# A nanobody against a DUF4258 domain-containing protein

The target was a bacterial DUF4258 domain-containing protein: MRCREVKFSGHALRRMFERRISVDDVLAVVASGEVITEYPEDAPFPSYLILGFVRSLPIHVVVAKDKLSETCLTITAYPPDPAQWNVDFKTRRTP

The starting nanobody, numbered sequentially along its chain, was: EVQLVESGGGLVQPGGSLTLSCAASGSSVSDLNLAWYRQAPGKKRELVAGISDDGSINYMDSVKGRFTISRDNAKNSVYLQMNSLRAEDTAVYYCAAIKWEEGRRPKYWGQGTLVTVSS

A model of the two together, with the target as the first chain:
Amino acid sequence: MRCREVKFSGHALRRMFERRISVDDVLAVVASGEVITEYPEDAPFPSYLILGFVRSLPIHVVVAKDKLSETCLTITAYPPDPAQWNVDFKTRRTP
Amino acid sequence: EVQLVESGGGLVQPGGSLTLSCAASGSSVSDLNLAWYRQAPGKKRELVAGISDDGSINYMDSVKGRFTISRDNAKNSVYLQMNSLRAEDTAVYYCAAIKWEEGRRPKYWGQGTLVTVSS
């Protein structure tokens, strides 16, 4: 995903700290990861779920993107729980 | 579960002002992306204004300069100040919240408050 600037909310930074996910990890996933879900009607801006791999581990990053400025705001980041996600980390397991 | 209750709608003359309020419960608004949407009769619901947890704000073009969204975390509330109201602003206004939970993003809606702009 192309971003001229990547910002981090306080909520995102707290979750990243708890989950031991660095700013550099998030930047790598945003730059080179795969957008697996889009929410074009989200407020204040459209949001995106991005899958990437850092040190061979899957990471999900959620960003909101202001298309005019190309500023991306990181909303959260987490390692996808294998109990909730199929082995591709792109589709949720059917209950 | 997040619950949202709007208030402040009513009948107002063109050029007038109203303040809409939305009280949240079940979660702190500081962790939420919050928005006001509106739906006029026969039209699709449209985003009016949104505010993220970091304070980033977006307005639809037709309300920029007339409407102001704000949040008061201490009162667990979000507001929409509407000035210079026009007939086309007539709609039911809905407060909405998005909470991101590990790949889930439940969206919560209030019941709506009617704003009528008429002579």
């Amino acid at each position: 995903m192309r971003c001229r600037e990547v910002k981090f909310s306080g909520h995102a930074l707290r979750r990243m700290f708890e989950r031991r996910i660095s700013v550099d990890d998030v930047l790598a996933v945003v730059a080179s990861g795969e957008v697996i879900t889009e929410y074009p009607e989200d407020a204040p801006f459209p949001s995106y779920l991005i899958l990437g791999f850092v040190r061979s581990l899957p990471i999900h990053v959620v960003v909101a993107k202001d298309k005019l400025s190309e500023t991306c705001l990181t909303i959260t980041a987490y390692p996808p729980d294998p109990a909730q996600w199929n082995v591709d980390f792109k589709t949720r397991r059917t209950p | 579960e997040v619950q949202l209750v709007e208030s402040g709608g009513g009948l107002v003359q063109p050029g007038g002002s109203l303040t809409l309020s939305c009280a949240a419960s079940g979660s702190s608004v500081s962790d939420l992306n919050l928005a006001w949407y509106r739906q006029a009769p026969g039209k699709k619901r449209e985003l009016v204004a949104g505010i993220s947890d970091d304070g980033s704000i977006n307005y639809m073009d037709s309300v920029k300069g007339r409407f102001t969204i704000s949040r008061d975390n201490a009162k667990n509330s979000v507001y929409l100040q509407m000035n210079s109201l026009r007939a086309e602003d007539t709609a039911v206004y809905y407060c909405a919240a998005i909470k991101w939970e590990e790949g889930r993003r439940p969206k919560y809606w209030g019941q709506g408050t009617l704003v009528t702009v008429s002579s």

All structures and binding effects described here were computed rather than measured.

## CDR2 and the target's Pro44 loop

In round 1, Gly50Pro was predicted to reduce affinity relative to the starting design. The binder's Gly50 had only grazed target Ala43 and Pro44; proline made no steady contact, and the nanobody docked differently, perhaps because the ring constrained its backbone.

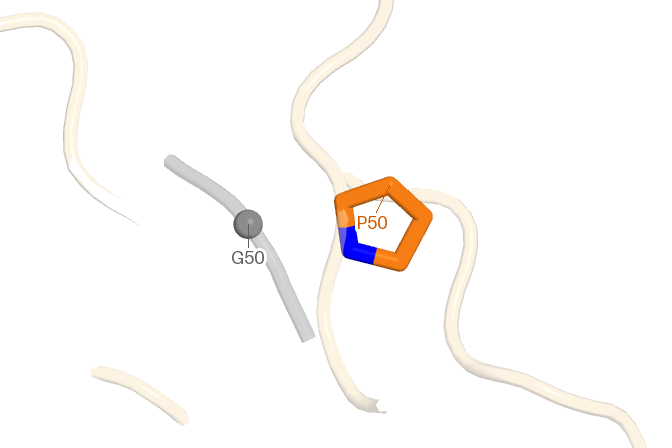
Gly50Pro, with the old binder overlaid on the new pose and no target residue near enough to draw (close-ups show old side chains gray, new ones orange and target residues blue). Dashes in these pictures mark polar contacts in a single prediction; some don't hold up in repeat predictions, and the text doesn't count them.

Predicted binding after Asn58Leu, in round 2, was greatly reduced. Asparagine had rested against target Pro44 and Phe45 and hydrogen-bonded to the Pro44 backbone. Leucine cannot form that bond, but no reliable complex emerged to establish the cause.

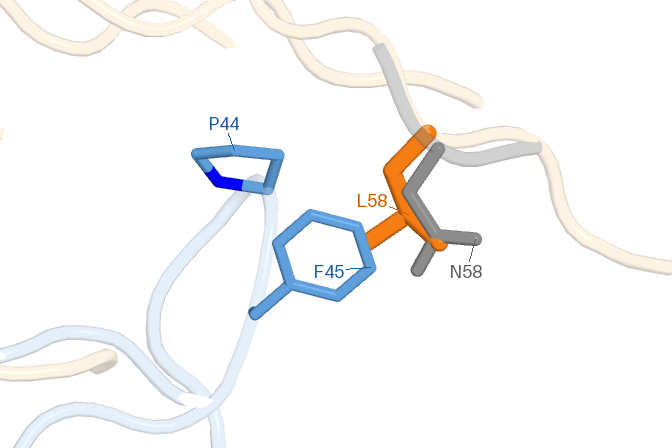
Asn58Leu, overlaid on the earlier pose beside target Pro44 and Phe45.

In round 3, Asp53Phe/Asn58Lys seemed to help modelled binding and became the template, the design on which further mutations were made. Position 53 traded a hydrogen bond to target Ser9 for packing across Phe8, Ser9, Leu73 and Thr74, a largely strand surface that plausibly suited a flat ring. Lys58 kept asparagine's packing without its hydrogen bond, and binder Glu102 gained a salt bridge to target Arg19. Neither mutation was tested alone.

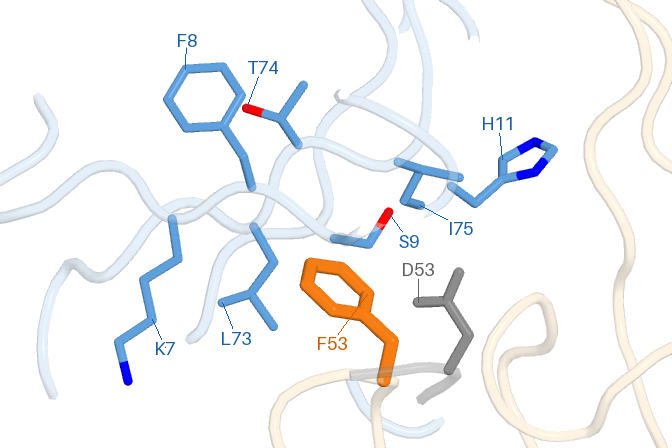
Asp53Phe beside target Phe8, Ser9, Leu73 and Thr74.

## The target's basic helix and neighboring strands

Round 4 introduced Lys58Asn/Glu102Asp, and predicted affinity held steady, leaving the template unchanged. Asn58 recovered its hydrogen bond to target Pro44. Asp102 paired with target Arg15 as well as Arg19 and made a backbone hydrogen bond to Tyr78, while binder Gly103 lost its own. Gains and losses may have cancelled.

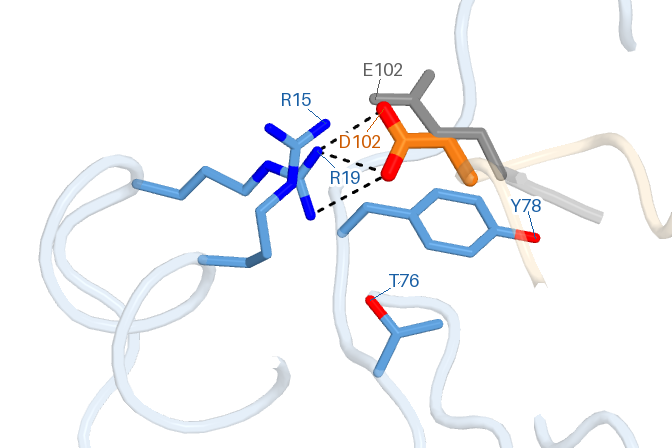
Glu102Asp beside target Arg15, Arg19 and Tyr78.

Asp31Trp/Ser56Met, in round 5, was predicted to bind less well than the template. Trp31 still touched target His11 but forfeited aspartate's salt bridge to Arg14. Met56 reached beyond target Phe45 to Leu73, while binder Phe53 lost its hold on Phe8, Leu73 and Thr74 of the target. Either loss could have mattered.

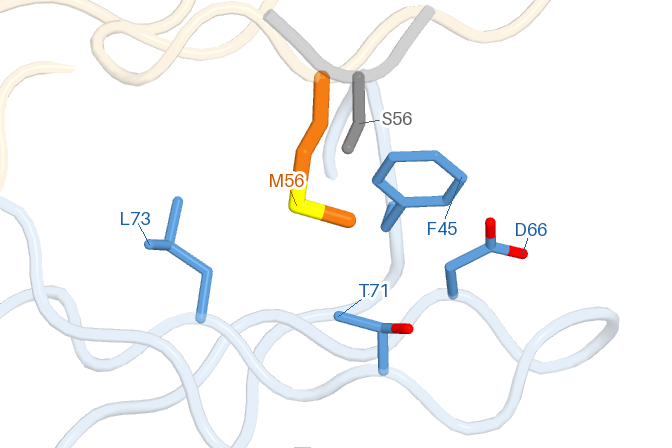
Ser56Met beside target Phe45 and Leu73.

Computed binding after Phe53Met/Trp100Leu, in round 6, was reduced. Met53 left the patch that phenylalanine had covered for target His11 and Ile75. Tryptophan had spanned target Tyr39, Val62 and Ile75, whereas leucine reached only Ile75. The two aliphatic side chains apparently covered less than the rings had.

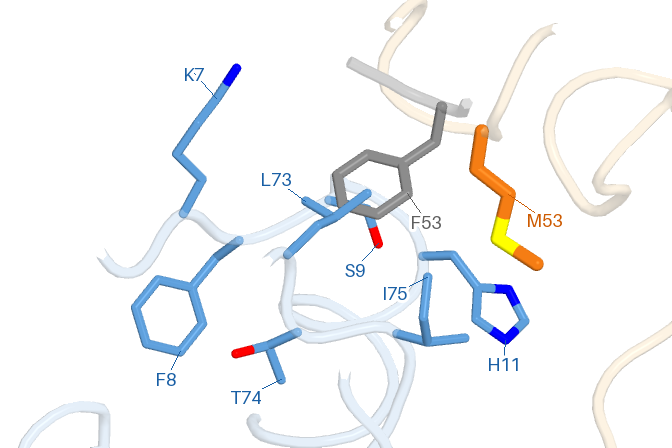
Phe53Met beside target Phe8, His11, Leu73 and Ile75.

Round 7's Asp54Glu/Lys58Asp appeared to hurt predicted binding badly, leaving no dependable pose. Asp54 had touched target Leu73 and formed a salt bridge with Lys7, a geometry that longer glutamate might disturb. Aspartate at 58 may also have packed poorly where lysine had lain along target Pro44 and Phe45.

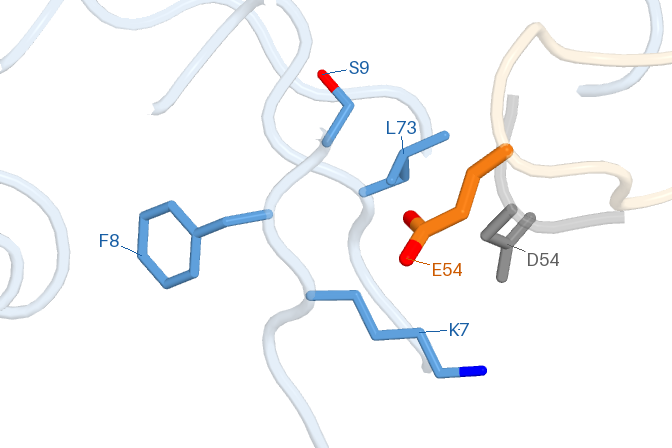
Asp54Glu beside target Lys7, Phe8, Ser9 and Leu73.

With Ala35Arg/Asp54Asn in round 8, expected affinity fell steeply, and the nanobody could not be placed with confidence. Ala35 had just brushed target Ala43, so arginine may have lacked room. Asn54 also removed the charge that had paired with target Lys7.

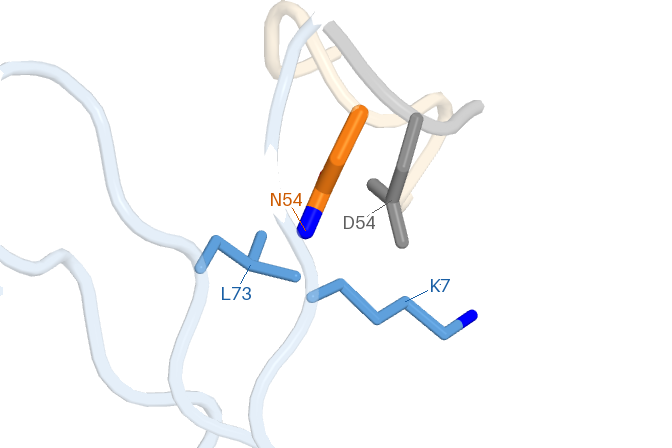
Asp54Asn, overlaid on the earlier pose beside target Lys7 and Leu73.

## CDR3 around target Asp42, and the CDR2 tip

In round 9, Leu34Asp/Ile98Tyr was predicted to reduce affinity severely, with no convincing complex. Leu34 had made no steady target contact, but this position usually faces the nanobody core, where a charge is costly. Tyrosine may also have been too large where Ile98 had leaned on target Asp42.

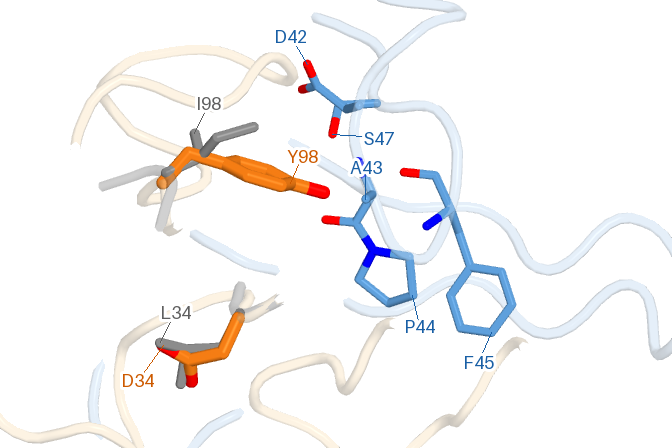
Leu34Asp/Ile98Tyr, overlaid on the earlier pose near target Asp42, Ala43 and Pro44.

Modelled binding after Phe53Tyr/Arg105Val, in round 10, was far weaker, and the pose became uncertain. Arg105 had lain against target Tyr39 and formed a salt bridge with Asp42; valine offered neither its reach nor its charge. Tyr53 added a hydroxyl that the strand surface may not have accommodated.

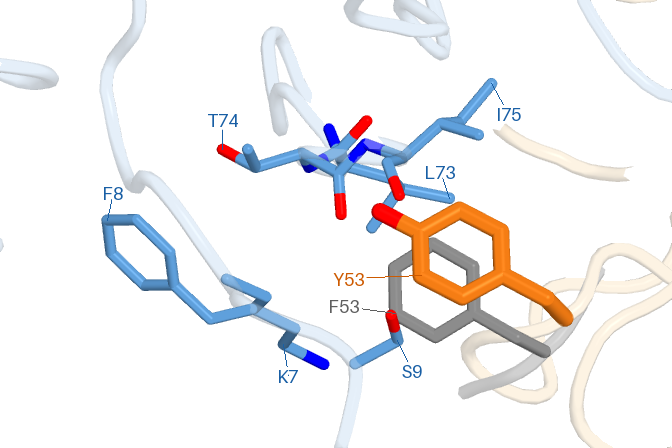
Phe53Tyr, overlaid on the earlier pose beside target Phe8, Leu73 and Ile75.

In round 11, Trp100His seemed to help predicted affinity and was carried forward. Histidine retained tryptophan's packing against target Tyr39, Val62 and Ile75 and added a hydrogen bond to Asp42. A small polar ring probably suited this hydrophobic patch with its acidic rim. Nearby, binder Glu102 left target Arg19 for the backbone of Asp81.

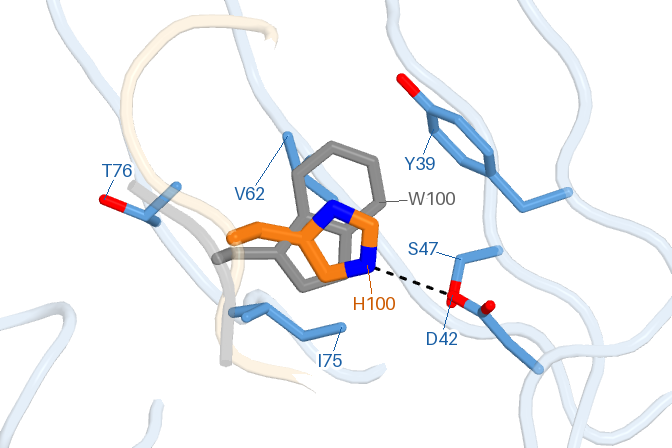
Trp100His among target Tyr39, Asp42, Val62 and Ile75.

Round 12 brought Phe53Tyr/Arg104Gly, and computed affinity fell sharply, with no trustworthy pose. Removing Arg104 should have eased repulsion from target Arg92, but glycine may have loosened CDR3. Tyrosine had now twice accompanied a collapse when replacing the well-packed Phe53, which made its hydroxyl suspect without isolating it.

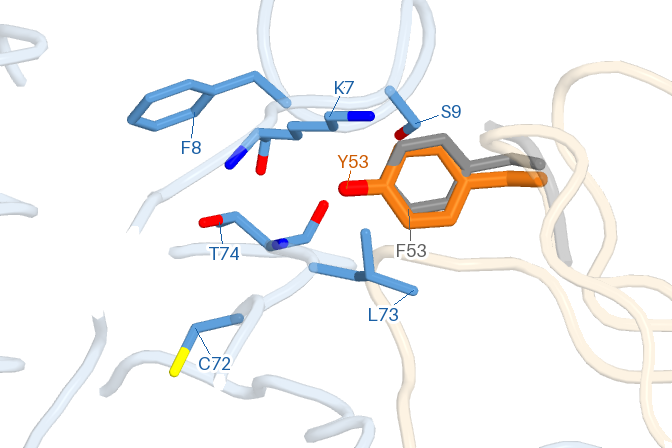
Phe53Tyr, overlaid on the earlier pose beside target Lys7, Phe8 and Leu73.

## From the Pro44 loop to the edge at target Arg19

Ser52Ala/Phe53Ile, in round 13, was predicted to preserve affinity, and the template stayed. Alanine touched target Pro44 and Phe45 as serine had. Ile53 kept target Ser9 and Leu73, exchanging the ring's other contacts for His11, so aromaticity seemed dispensable here. Binder His100 lost its hydrogen bond, while binder Asp31 gained one to that same His11.

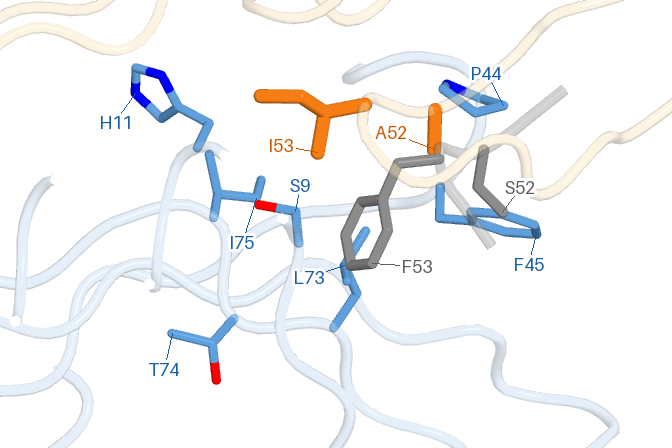
Ser52Ala/Phe53Ile beside target Ser9, His11, Pro44, Phe45 and Leu73.

Predicted binding after Ser52Ile/Arg105Met, in round 14, was much reduced. Ile52 added target Leu73 to serine's contacts, and Met105 lay against target Tyr39 and Val62, but the salt bridge to Asp42 was gone. Extra hydrophobic contact may not have repaid that loss, or isoleucine may have crowded CDR2.

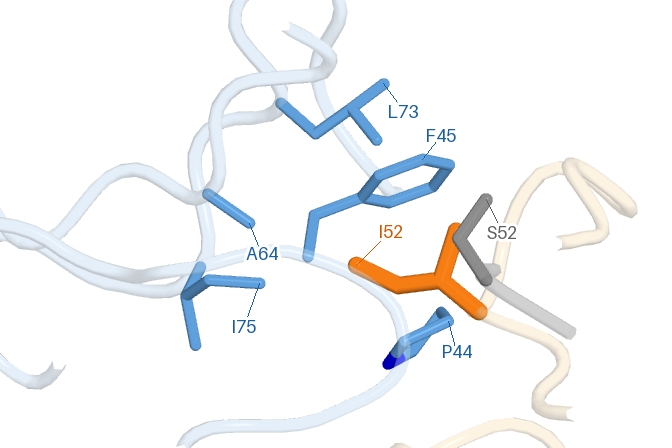
Ser52Ile beside target Pro44, Phe45 and Leu73.

In round 15, Asn33His seemed to hurt modelled binding greatly. Histidine kept asparagine's contact with target Pro44 and added Ile75, so the contacts did not explain the drop.

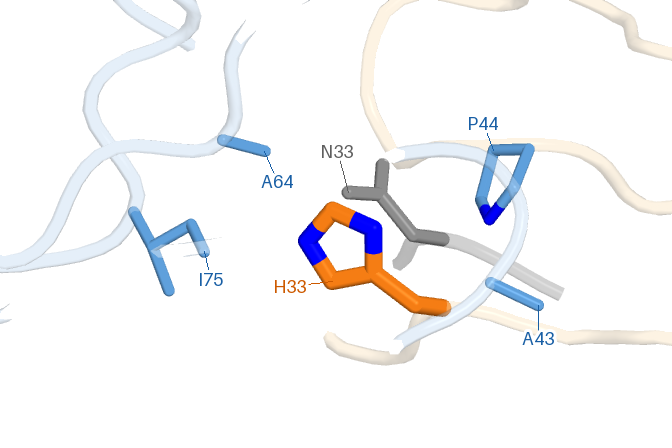
Asn33His beside target Pro44 and Ile75.

Round 16 modified the binder through Ser52Ala/Glu102Asp, and predicted affinity rose substantially, giving a new template. Ala52 preserved the packing against target Pro44 and Phe45. Glu102 had contacted target Tyr78 and Arg92 and sat near the like-charged Asp81; shorter Asp102 instead formed a salt bridge with target Arg19. Exchanging repulsion for attraction was a plausible cause, although each mutation had earlier appeared in a neutral pair and neither was isolated.

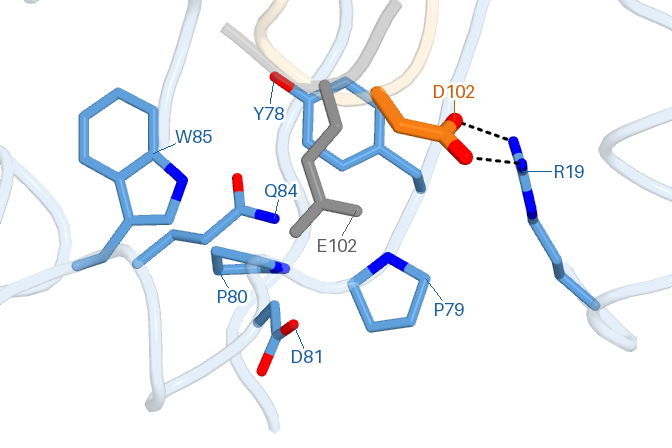
Glu102Asp beside target Arg19, Tyr78 and Asp81.

Gly50Phe, in round 17, was predicted to bind far more weakly than the template and gave no credible pose. Glycine had only skimmed target Pro44. Together with the proline result, this suggested little room for a side chain.

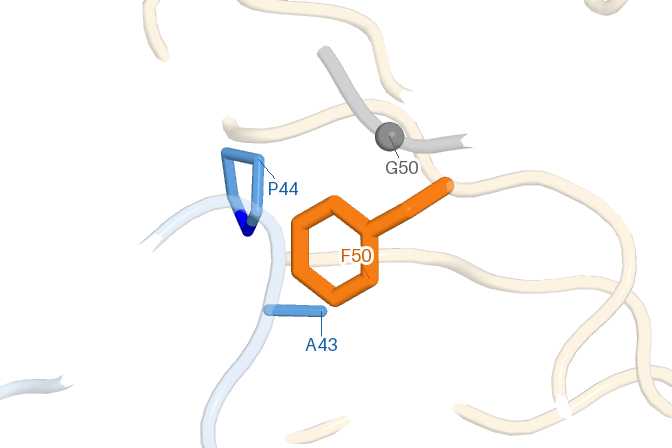
Gly50Phe beside target Ala43 and Pro44.

Computed binding after Ser56Trp, in round 18, was greatly reduced. Serine had touched only target Phe45, whereas tryptophan also reached Ala64, Asp66, Thr71 and Leu73. However, binder Asn33 and Ala52 lost packing against the Pro44 loop, and binder Asp31 lost a hydrogen bond to the target's His11 backbone. The bulky indole probably levered the nanobody out of position.

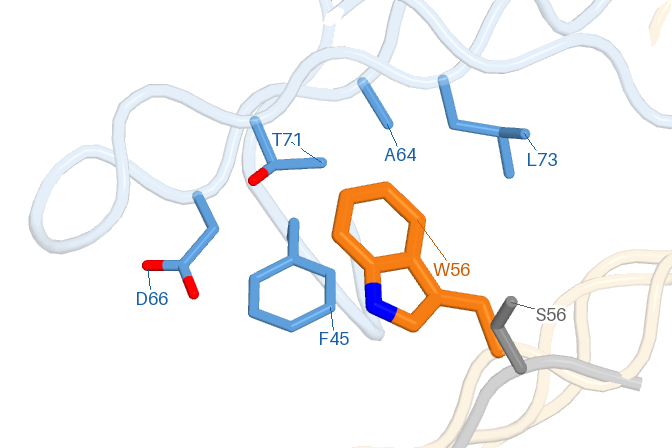
Ser56Trp, with the old binder overlaid on the new pose, beside target Phe45, Asp66 and Leu73.

## The interface as a whole

The best design came from round 16, carried Ser52Ala/Asp53Phe/Asn58Lys/Trp100His/Glu102Asp, and was predicted to bind far better than the starting nanobody: EVQLVESGGGLVQPGGSLTLSCAASGSSVSDLNLAWYRQAPGKKRELVAGIAFDGSIKYMDSVKGRFTISRDNAKNSVYLQMNSLRAEDTAVYYCAAIKHEDGRRPKYWGQGTLVTVSS

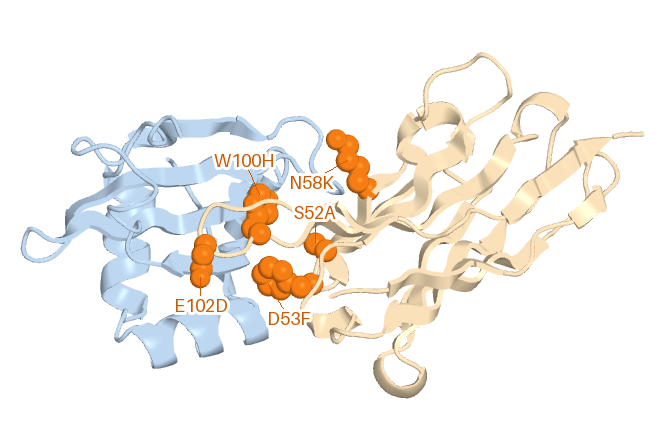
The final complex, with the target pale blue, the binder pale orange and the mutated side chains as orange spheres.

The predictions favored closely fitted packing bordered by complementary charges. Binder position 53 suited phenylalanine against target Ser9 and Leu73, with isoleucine comparable alongside Ala52. Position 100 suited histidine, which covered target Tyr39, Val62 and Ile75 while hydrogen-bonding to Asp42. Around these, the binder's Asp31, Asp54, Glu101 and Asp102 paired with target Arg14, Lys7, Arg15 and Arg19, respectively, and its Arg105 with target Asp42.

Against the target's Pro44 loop, the models preferred compact binder residues (Asn33, Gly50, Ala52 and Ser56), with lysine or asparagine at 58. They argued against added bulk at 33, 50 or 56 and leucine at 58. Paired mutations suggested, less firmly, avoiding tyrosine at 53 and any loss of charge at 31, 54 or 105.